Interviewer: The target is the ribosomal silencing factor RsfS from Actinomycetes: MVASPESVQMAEIAVHAARDKLADDVVAIDVSEQLVITDVFVIASADNERQVSAILDEVEDKLREAGYKPVRREGTREGRWALVDYVELVVHIQHAEEREFYALERLWKDCPIIDIPEDAAS

The starting binder is a nanobody: EVQLVESGGGLVQPGRSLTLSCAASGFTVSTSLMGWYRQAPGKQRELVAAIFNKLTTYADSVKGRFTISRDNAKNSIYLQMNSLRPEDTALYYCAREDPLVLGKALVWGQGTQVTVSS

Predicted complex (target, then binder):
């Protein structure tokens, strides 16, 4: 089982949005073998809590321009991480220093990586 | 009611093995992201191992020595701890995590003490 073409397209939009806001370590992971409904995680890092929020806002803006609406948005009160959930795609932005998040992210390390090249126009 | 109950801790000599158990009630472990954490005195709680479906991850300090596993029939997870060292001394907790919200534990157990000393 692999991520659907639509999920990959959404991931491409999210990855490019995160890169435009200078997120670190942006990765798209095909989790469709492991999760029933969600196909793709996009995970990115930021250096501070304001950047975490700014990256997620840009991701939401670009996906909305493409016609996609999230089902939920979550984050901590401290702003150490945030996510937006589009059902088939979940985008998670973390503070670079969040140790528990990094340890759990490694859970997905053996899942297929979706290669999303740099957009020439991005 | 959702609960996690750890057991199997104790005092052991360096180089020996222990198996920790975590029995879950109120939800199904087979479809959950489950983890083992530990906290030594004066230290922050740290992830030791996690399991979701066929995926596992381990802290670098325990990789190769510890193994997480799951028994769906008993609705339980386990931590096999081999080649124990004094620095493994800690209170070990079982946790249920949300697989979509990385870093957010939903449920914690009360913990079981592991002490490794001569």
């Amino acid at each position: 089982m692999v991520a659907s073409p639509e999920s990959v397209q959404m991931a491409e939009i999210a990855v490019h949005a995160a890169r435009d806001k200078l997120a670190d370590d942006v990765v798209a992971i095909d989790v469709s073998e492991q999760l029933v409904i969600t196909d793709v995680f996009v995970i990115a890092s930021a250096d501070n809590e304001r950047q975490v929020s700014a990256i997620l806002d840009e991701v939401e803006d670009k996906l909305r321009e493409a016609g996609y609406k999230p089902v939920r948005r979550e984050g901590t009160r401290e702003g150490r991480w945030a996510l937006v959930d589009y059902v088939e795609l979940v985008v998670h932005i973390q503070h670079a220093e969040e140790r528990e998040f990094y340890a759990l992210e490694r859970l997905w390390k053996d899942c297929p990586i979706i290669d999303i090249p740099e957009d020439a126009a991005s | 009611e959702v609960q996690l109950v750890e057991s199997g801790g104790g005092l052991v000599q360096p180089g020996r093995s222990l198996t920790l158990s975590c029995a879950a009630s109120g939800f199904t472990v087979s479809t959950s992201l489950m983890g083992w954490y530990r906290q030594a005195p004066g230290k922050q709680r740290e992830l030791v191992a996690a399991i979701f479906n066929k995926l596992t991850t381990y802290a670098d300090s325990v990789k190769g020595r510890f193994t997480i596993s799951r028994d769906n029939a008993k609705n339980s997870i386990y931590l096999q701890m081999n080649s124990l060292r004094p620095e493994d001394t800690a209170l070990y907790y079982c946790a249920r995590e949300d697989p979509l919200v990385l870093g957010k534990a939903l449920v914690w157990g009360q913990g079981t003490q592991v002490t490794v000393s001569s």

Where do they meet?

Designer: CDR2 lies against the target's helical Arg106, Leu107 and Trp108 and its loop residues Gln34 and Leu35. CDR3 reaches target strands bearing Phe41, Glu74, Trp81, Leu83 and His92. Numbering is sequential along each chain. Every structure and binding effect here is computed rather than measured.

Interviewer: What does p.Thr57Trp/p.Ala59Gln/p.Leu102Met do to the binder?

Designer: On the target, Thr57 touches Leu107, Ala59 grazes Arg106, and Leu102 contacts His92, with a backbone hydrogen bond. The variant comes out behind in the prediction. Trp57 and Met102 reach more residues, but the His92 bond goes, as does binder Tyr58's backbone bond to target Arg106. Those losses may outweigh the added packing.

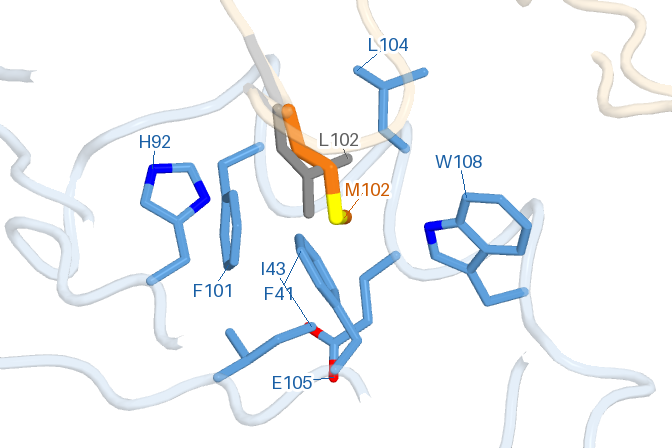
Binder p.Leu102Met near target Phe41, His92 and Phe101, with the old side chain gray, the new orange and target residues blue. These views use one predicted model apiece and draw its polar contacts as dashes; a bond that most other predictions lack is treated as absent in the text.

Interviewer: And p.Glu97Ile/p.Leu102Pro, again from the start?

Designer: Glu97 only brushes target Leu104, while Leu102 has its His92 contacts. This pair is predicted to bind more tightly and is kept. Ile97 rests on Leu104, and Pro102 touches His92 without the hydrogen bond. A nonpolar side chain probably suits that leucine better than an acid, and proline may stiffen the loop, but neither effect is isolated.

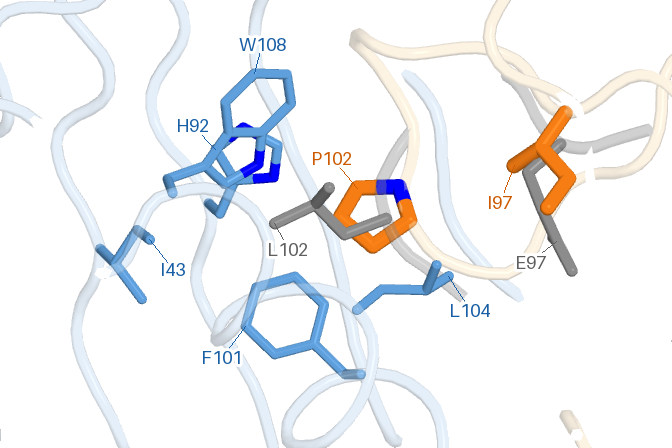
Binder p.Glu97Ile/p.Leu102Pro beside target His92, Phe101 and Leu104.

Interviewer: What about p.Leu55Asn?

Designer: Leu55 lies against target Gln34, Leu107 and Trp108. The modelled interaction gets stronger, making this the best design so far. Asn55 hydrogen-bonds to the backbone of target Leu107 and touches Lys109. Its amide probably satisfies a polar group that leucine cannot, even though binder Asn53 loses a bond to Gln34 and Ile97 leaves target Leu104.

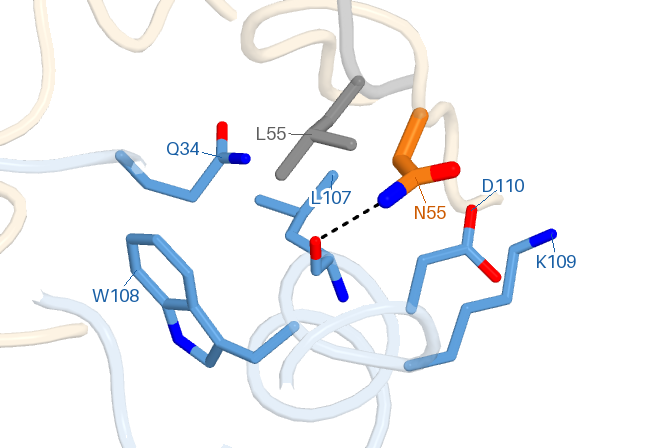
Binder p.Leu55Asn among target Gln34, Leu107, Trp108 and Lys109.

Interviewer: How does p.Asn55Leu/p.Pro102Leu/p.Ala105Tyr fare?

Designer: Asn55 has that backbone bond, Pro102 touches target His92 and Phe101, and Ala105 has no steady partner. The variant is predicted to bind more weakly. Tyr105 bonds to target Glu100 and Leu102 adds target Leu104, but Leu55 gives up the backbone bond, a likely cost given the single replacement there.

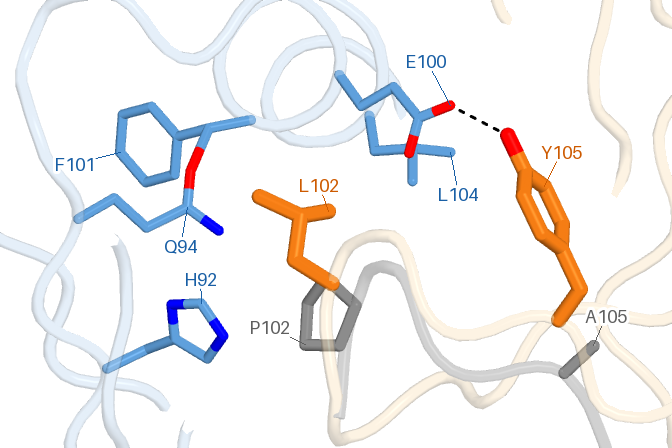
Binder p.Pro102Leu/p.Ala105Tyr near target His92, Glu100 and Phe101.

Interviewer: What happens with p.Thr57Val?

Designer: Thr57 now sits against target Ala103 and Leu107, hydrogen-bonding to Ala103's backbone and to Arg106. The replacement is predicted to weaken binding. Valine touches all three but makes neither bond. Since the side chains have nearly the same shape, the hydroxyl appears to matter.

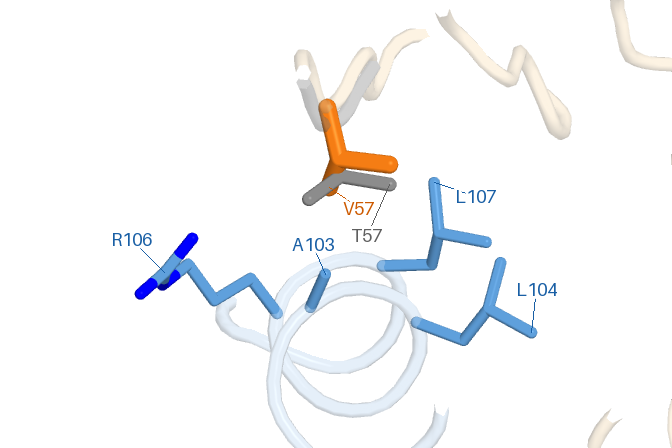
Binder p.Thr57Val against target Ala103, Arg106 and Leu107.

Interviewer: And p.Asn53Pro/p.Thr57Asn?

Designer: Asn53 hydrogen-bonds to target Gln34, and Thr57 to the target helix. This variant comes out far behind in the prediction. No reliable placement emerges, so contacts cannot explain the result, although both replacements alter hydrogen-bonding residues.

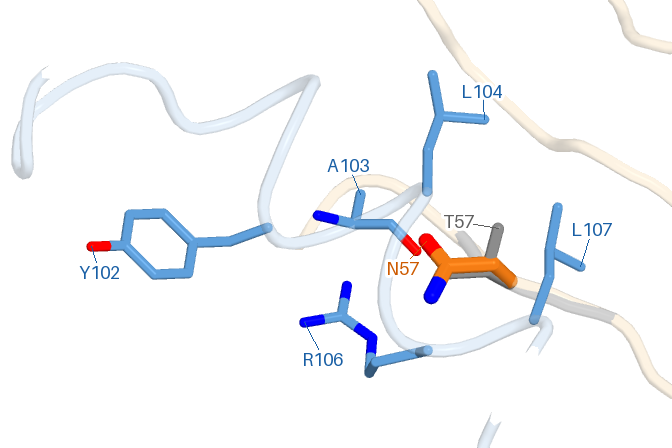
Binder p.Thr57Asn, laid onto the earlier design's pose, near target Ala103, Arg106 and Leu107.

Interviewer: What follows from p.Phe52Leu/p.Val101Leu/p.Pro102Val?

Designer: Phe52 covers target Gln34, Leu35, Leu107 and Trp108; Val101 meets target Glu74, Trp81 and Leu83; Pro102 meets target His92 and Phe101. The modelled interaction gets much weaker. Leu52 retains only Trp108, Leu101 keeps the same partners, and Val102 trades His92 for target Leu104. Losing the broad aromatic ring is one plausible cause.

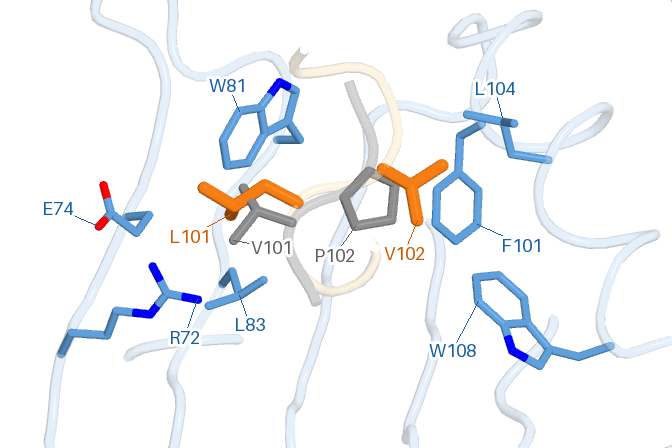
Binder p.Val101Leu/p.Pro102Val beside target Trp81, Leu83 and Phe101.

Interviewer: What about p.Thr57Val/p.Val101Ala?

Designer: Thr57 bonds to the target helix, and Val101 rests on those three strand residues. Together the replacements are predicted to be very harmful. Val57 packs without hydrogen bonds, binder Tyr58 loses its bond, and Ala101 hardly reaches target Trp81 and Leu83. The drop exceeds that for Val57 alone, suggesting that alanine costs useful packing in this setting.

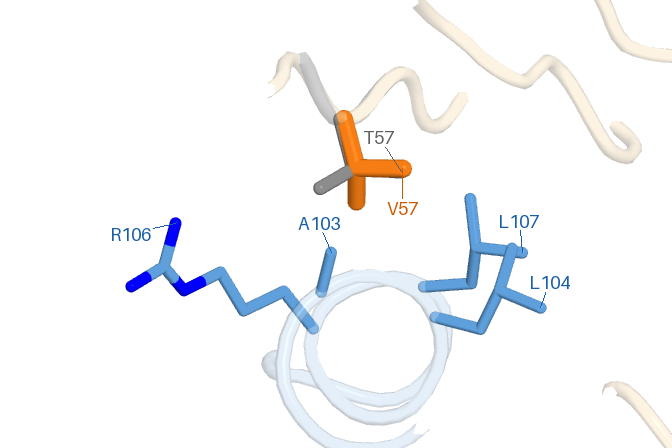
Binder p.Thr57Val with target Ala103, Leu104, Arg106 and Leu107.

Interviewer: And p.Leu33Tyr/p.Val101Ala?

Designer: Leu33, in CDR1, touches target Leu107, while Val101 has its strand contacts. The variant is predicted to bind far more weakly. Its position on the target is uncertain, so crowding by the larger tyrosine is only a guess.

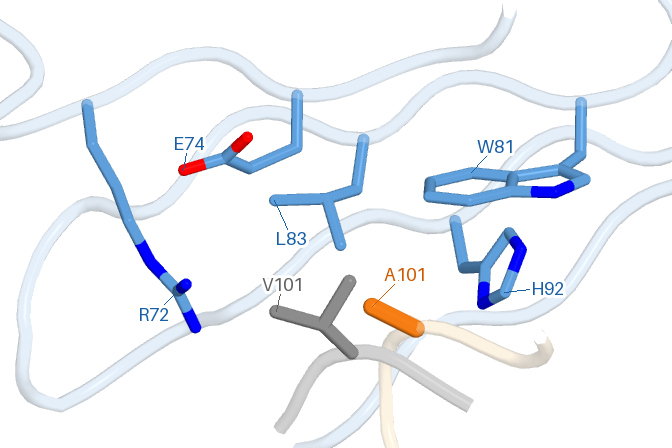
Binder p.Val101Ala near target Glu74, Trp81 and Leu83.

Interviewer: How does p.Thr57Phe do?

Designer: Threonine bonds to target Ala103 and Arg106, and replacing it is predicted to weaken binding greatly. Phe57 touches the same helix residues without those bonds, and binder Tyr58 loses its bond to Arg106. The ring may hold the neighboring backbone away from the helix.

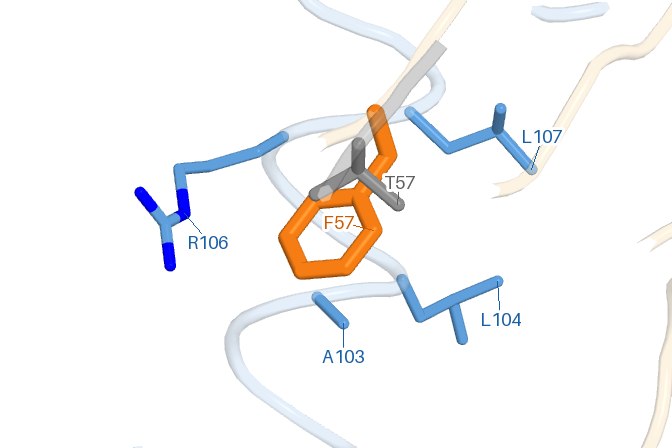
Binder p.Thr57Phe against target Ala103, Arg106 and Leu107.

Interviewer: What of p.Phe52Ile/p.Thr56Met/p.Val101Leu?

Designer: Phe52 spans the target's loop and helix, Thr56 skims target Leu107, and Val101 lies on the strands. The prediction puts this variant far behind. Ile52 loses target Gln34 and Leu35, while Met56 and Leu101 gain no partners. Binder Lys104 also loses its salt bridge to target Glu74. Either loss could contribute.

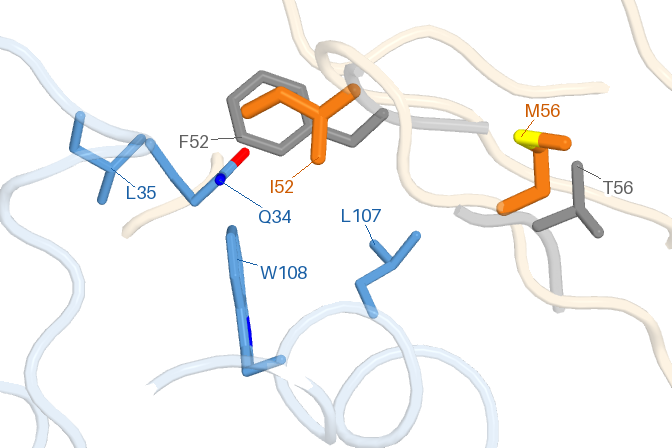
Binder p.Phe52Ile/p.Thr56Met beside target Gln34, Leu35, Leu107 and Trp108.

Interviewer: And p.Pro99Val/p.Val101Ala/p.Ala105Ile?

Designer: Pro99 touches target Leu35 and Trp108, Val101 touches target Glu74, Trp81 and Leu83, and Ala105 has no regular contact. The variant comes out ahead in the prediction, and all three replacements carry forward. Val99 keeps proline's partners, Ala101 retains only Leu83, and Ile105 finds no steady partner. Binder Asn53 and Asn55 each gain a bond to target Gln34, perhaps through a shift in seating. The local contacts do not explain the gain, and Ala101 also appears in variants that fall behind.

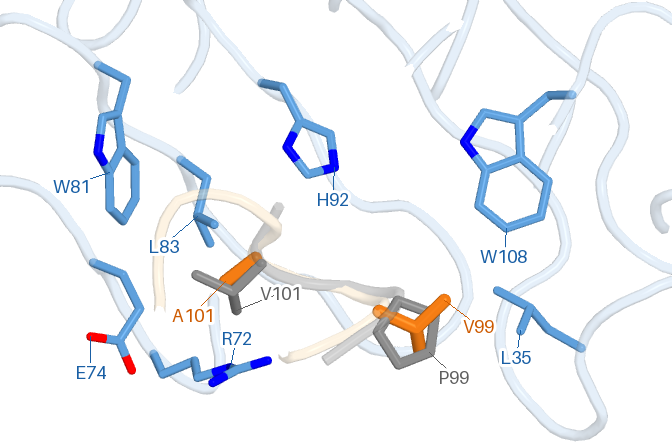
Binder p.Pro99Val/p.Val101Ala among target Leu35, Trp81, Leu83 and Trp108.

Interviewer: On that design, what does p.Thr57Tyr do?

Designer: Thr57 still bonds to target Ala103's backbone and touches Leu107. The modelled interaction becomes much weaker. Tyr57 lies on target Ala103 and Arg106, but threonine's bond and binder Tyr58's both disappear. Tyrosine's hydroxyl probably sits too far out to substitute.

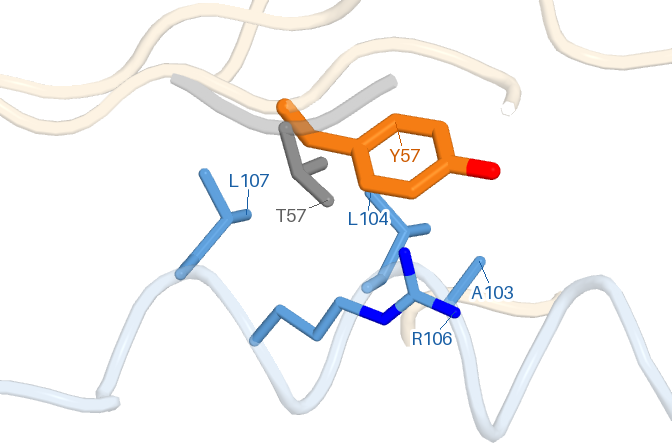
Binder p.Thr57Tyr near target Ala103, Arg106 and Leu107.

Interviewer: What about p.Thr57Leu/p.Pro102Ile?

Designer: Thr57 has its Ala103 bond, while Pro102 now only grazes target His92, Phe101 and Leu104. This pair is predicted to bind much more weakly. Both new side chains pack against the target's helical residues, yet the bonds from binder positions 57 and 58 are gone. Nonpolar contact again seems a poor exchange for them.

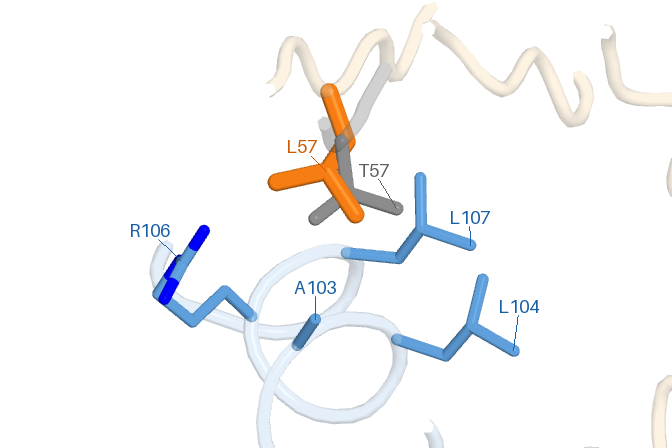
Binder p.Thr57Leu beside target Leu104, Arg106 and Leu107.

Interviewer: And p.Phe52Asn/p.Asn53Ile/p.Asn55Phe?

Designer: Phe52 covers target Gln34, Leu35 and Trp108. Both asparagines bond to Gln34, and Asn55 also to target Leu107's backbone. The combination is predicted to be very harmful. There is no dependable structure to interpret, though swapping polar and nonpolar side chains plausibly spoils CDR2's fit.

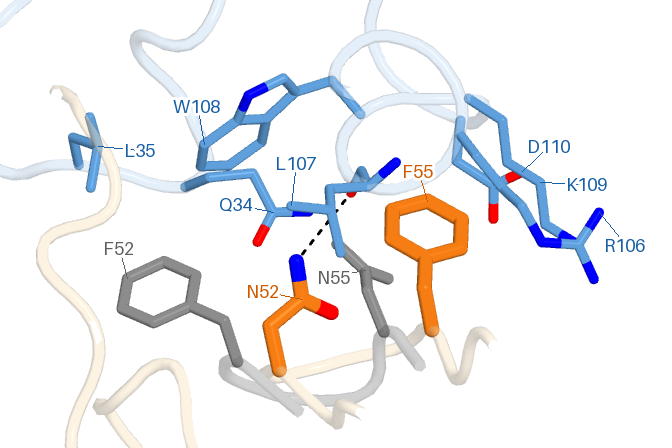
Binder p.Phe52Asn/p.Asn55Phe near target Gln34, Leu35, Leu107 and Trp108.

Interviewer: How does p.Thr57Ile/p.Lys104Ser fare?

Designer: Thr57 bonds to target Ala103, and Lys104 pairs with target Glu74 while lying near the like-charged Arg72. The variant falls far behind in the prediction. Ile57 packs without the bond, Ser104 merely brushes target Trp81, and binder Asp60 loses its salt bridge to target Arg106. These polar losses probably add up, but their shares are unknown.

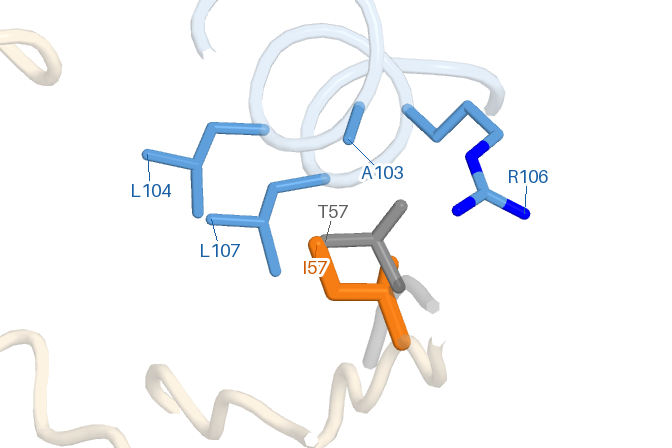
Binder p.Thr57Ile against target Ala103, Leu104, Arg106 and Leu107.

Interviewer: What happens with p.Ala101Pro/p.Pro102Asn/p.Gly103Trp?

Designer: Ala101 touches target Leu83, while Pro102 and Gly103 make only glancing contacts, including with target Phe101. The replacements are predicted to weaken binding sharply. Pro101 and Trp103 bond to target His92 and Asn102 to target Glu74, all with added packing. However, binder Asp98 loses its salt bridge to target Arg72, and Asn53 and Asn55 each lose a bond to target Gln34. Rearranging CDR3 may unsettle the rest of the interface.

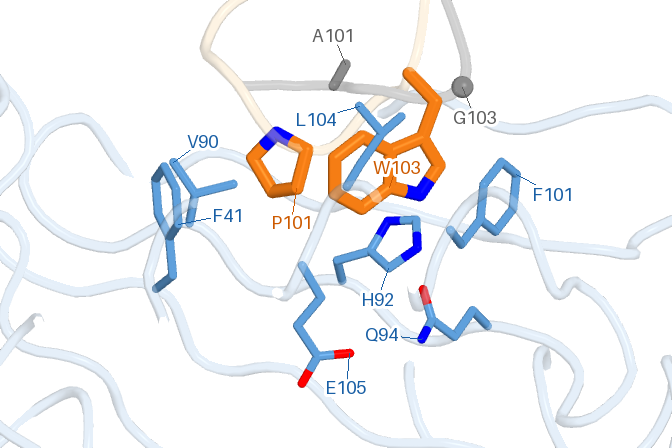
Binder p.Ala101Pro/p.Gly103Trp among target Phe41, Val90, His92 and Phe101.

Interviewer: And p.Phe52Tyr/p.Asn53Thr/p.Thr56Trp?

Designer: Phe52 rests on target Gln34, Leu35 and Trp108, Asn53 bonds to Gln34, and Thr56 skims target Leu107. The modelled interaction gets weaker. Tyr52 keeps Leu35 and Trp108 and bonds to Gln34's backbone, but Thr53 and Trp56 scarcely reach the target. The new bond may not repay the loss of asparagine's.

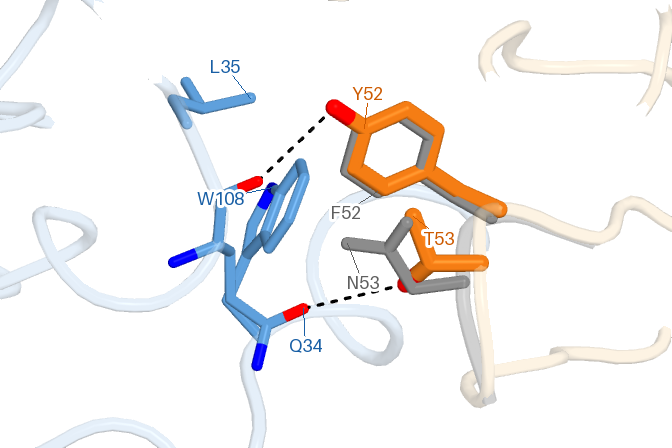
Binder p.Phe52Tyr/p.Asn53Thr beside target Gln34, Leu35 and Trp108.

Interviewer: What about p.Tyr58Gly/p.Leu100Ile?

Designer: Tyr58 bonds through its backbone to target Arg106, and Leu100 touches target Thr38 and Phe41. The pair is predicted to be harmless, with no clear gain, so the best design so far stands. Gly58 keeps the bond, which suggests the ring is dispensable, and Ile100 finds similar packing on target Phe41 and Val90.

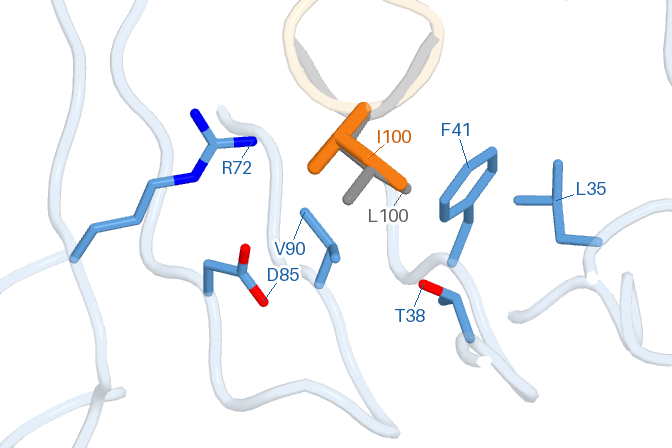
Binder p.Leu100Ile near target Thr38, Phe41 and Val90.

Interviewer: Which design is best overall?

Designer: It carries p.Leu55Asn/p.Glu97Ile/p.Pro99Val/p.Val101Ala/p.Leu102Pro/p.Ala105Ile, has a confidently modelled interface, and is predicted to bind far more tightly than the start: EVQLVESGGGLVQPGRSLTLSCAASGFTVSTSLMGWYRQAPGKQRELVAAIFNKNTTYADSVKGRFTISRDNAKNSIYLQMNSLRPEDTALYYCARIDVLAPGKILVWGQGTQVTVSS

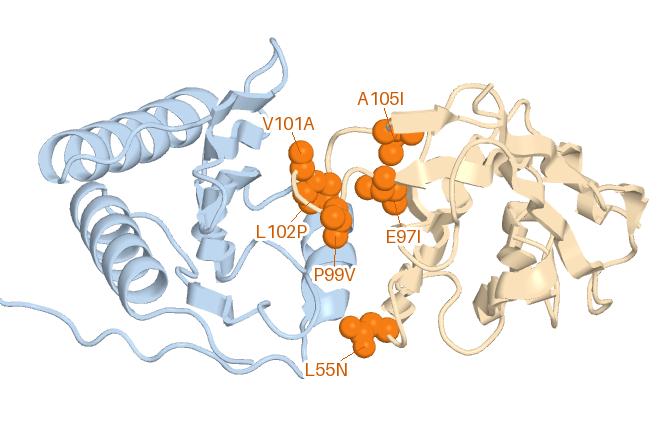
The whole final complex, with the target pale blue, the binder pale orange and side chains that differ from the start as orange spheres.

Interviewer: So what does this target want from a binder?

Designer: The predictions favor small polar side chains in CDR2 that reach the target's backbone: Thr57 to Ala103, Asn55 to Leu107 and Asn53 to Gln34. Single replacements support the first two. Beside them, the binder's aromatic Phe52 covers target Leu35 and Trp108, and position 58 contributes through its backbone.

In CDR3, the favored design sets modest nonpolar residues at 99 to 101 against target Leu35, Phe41 and Leu83, with Asp98 and Lys104 pairing with target Arg72 and Glu74. That evidence is less direct, coming from contacts and combined replacements.

The predictions argue against replacing binder Thr57, especially with something bulky, against removing the ring at 52, and against trading these hydrogen bonds and salt bridges for extra packing.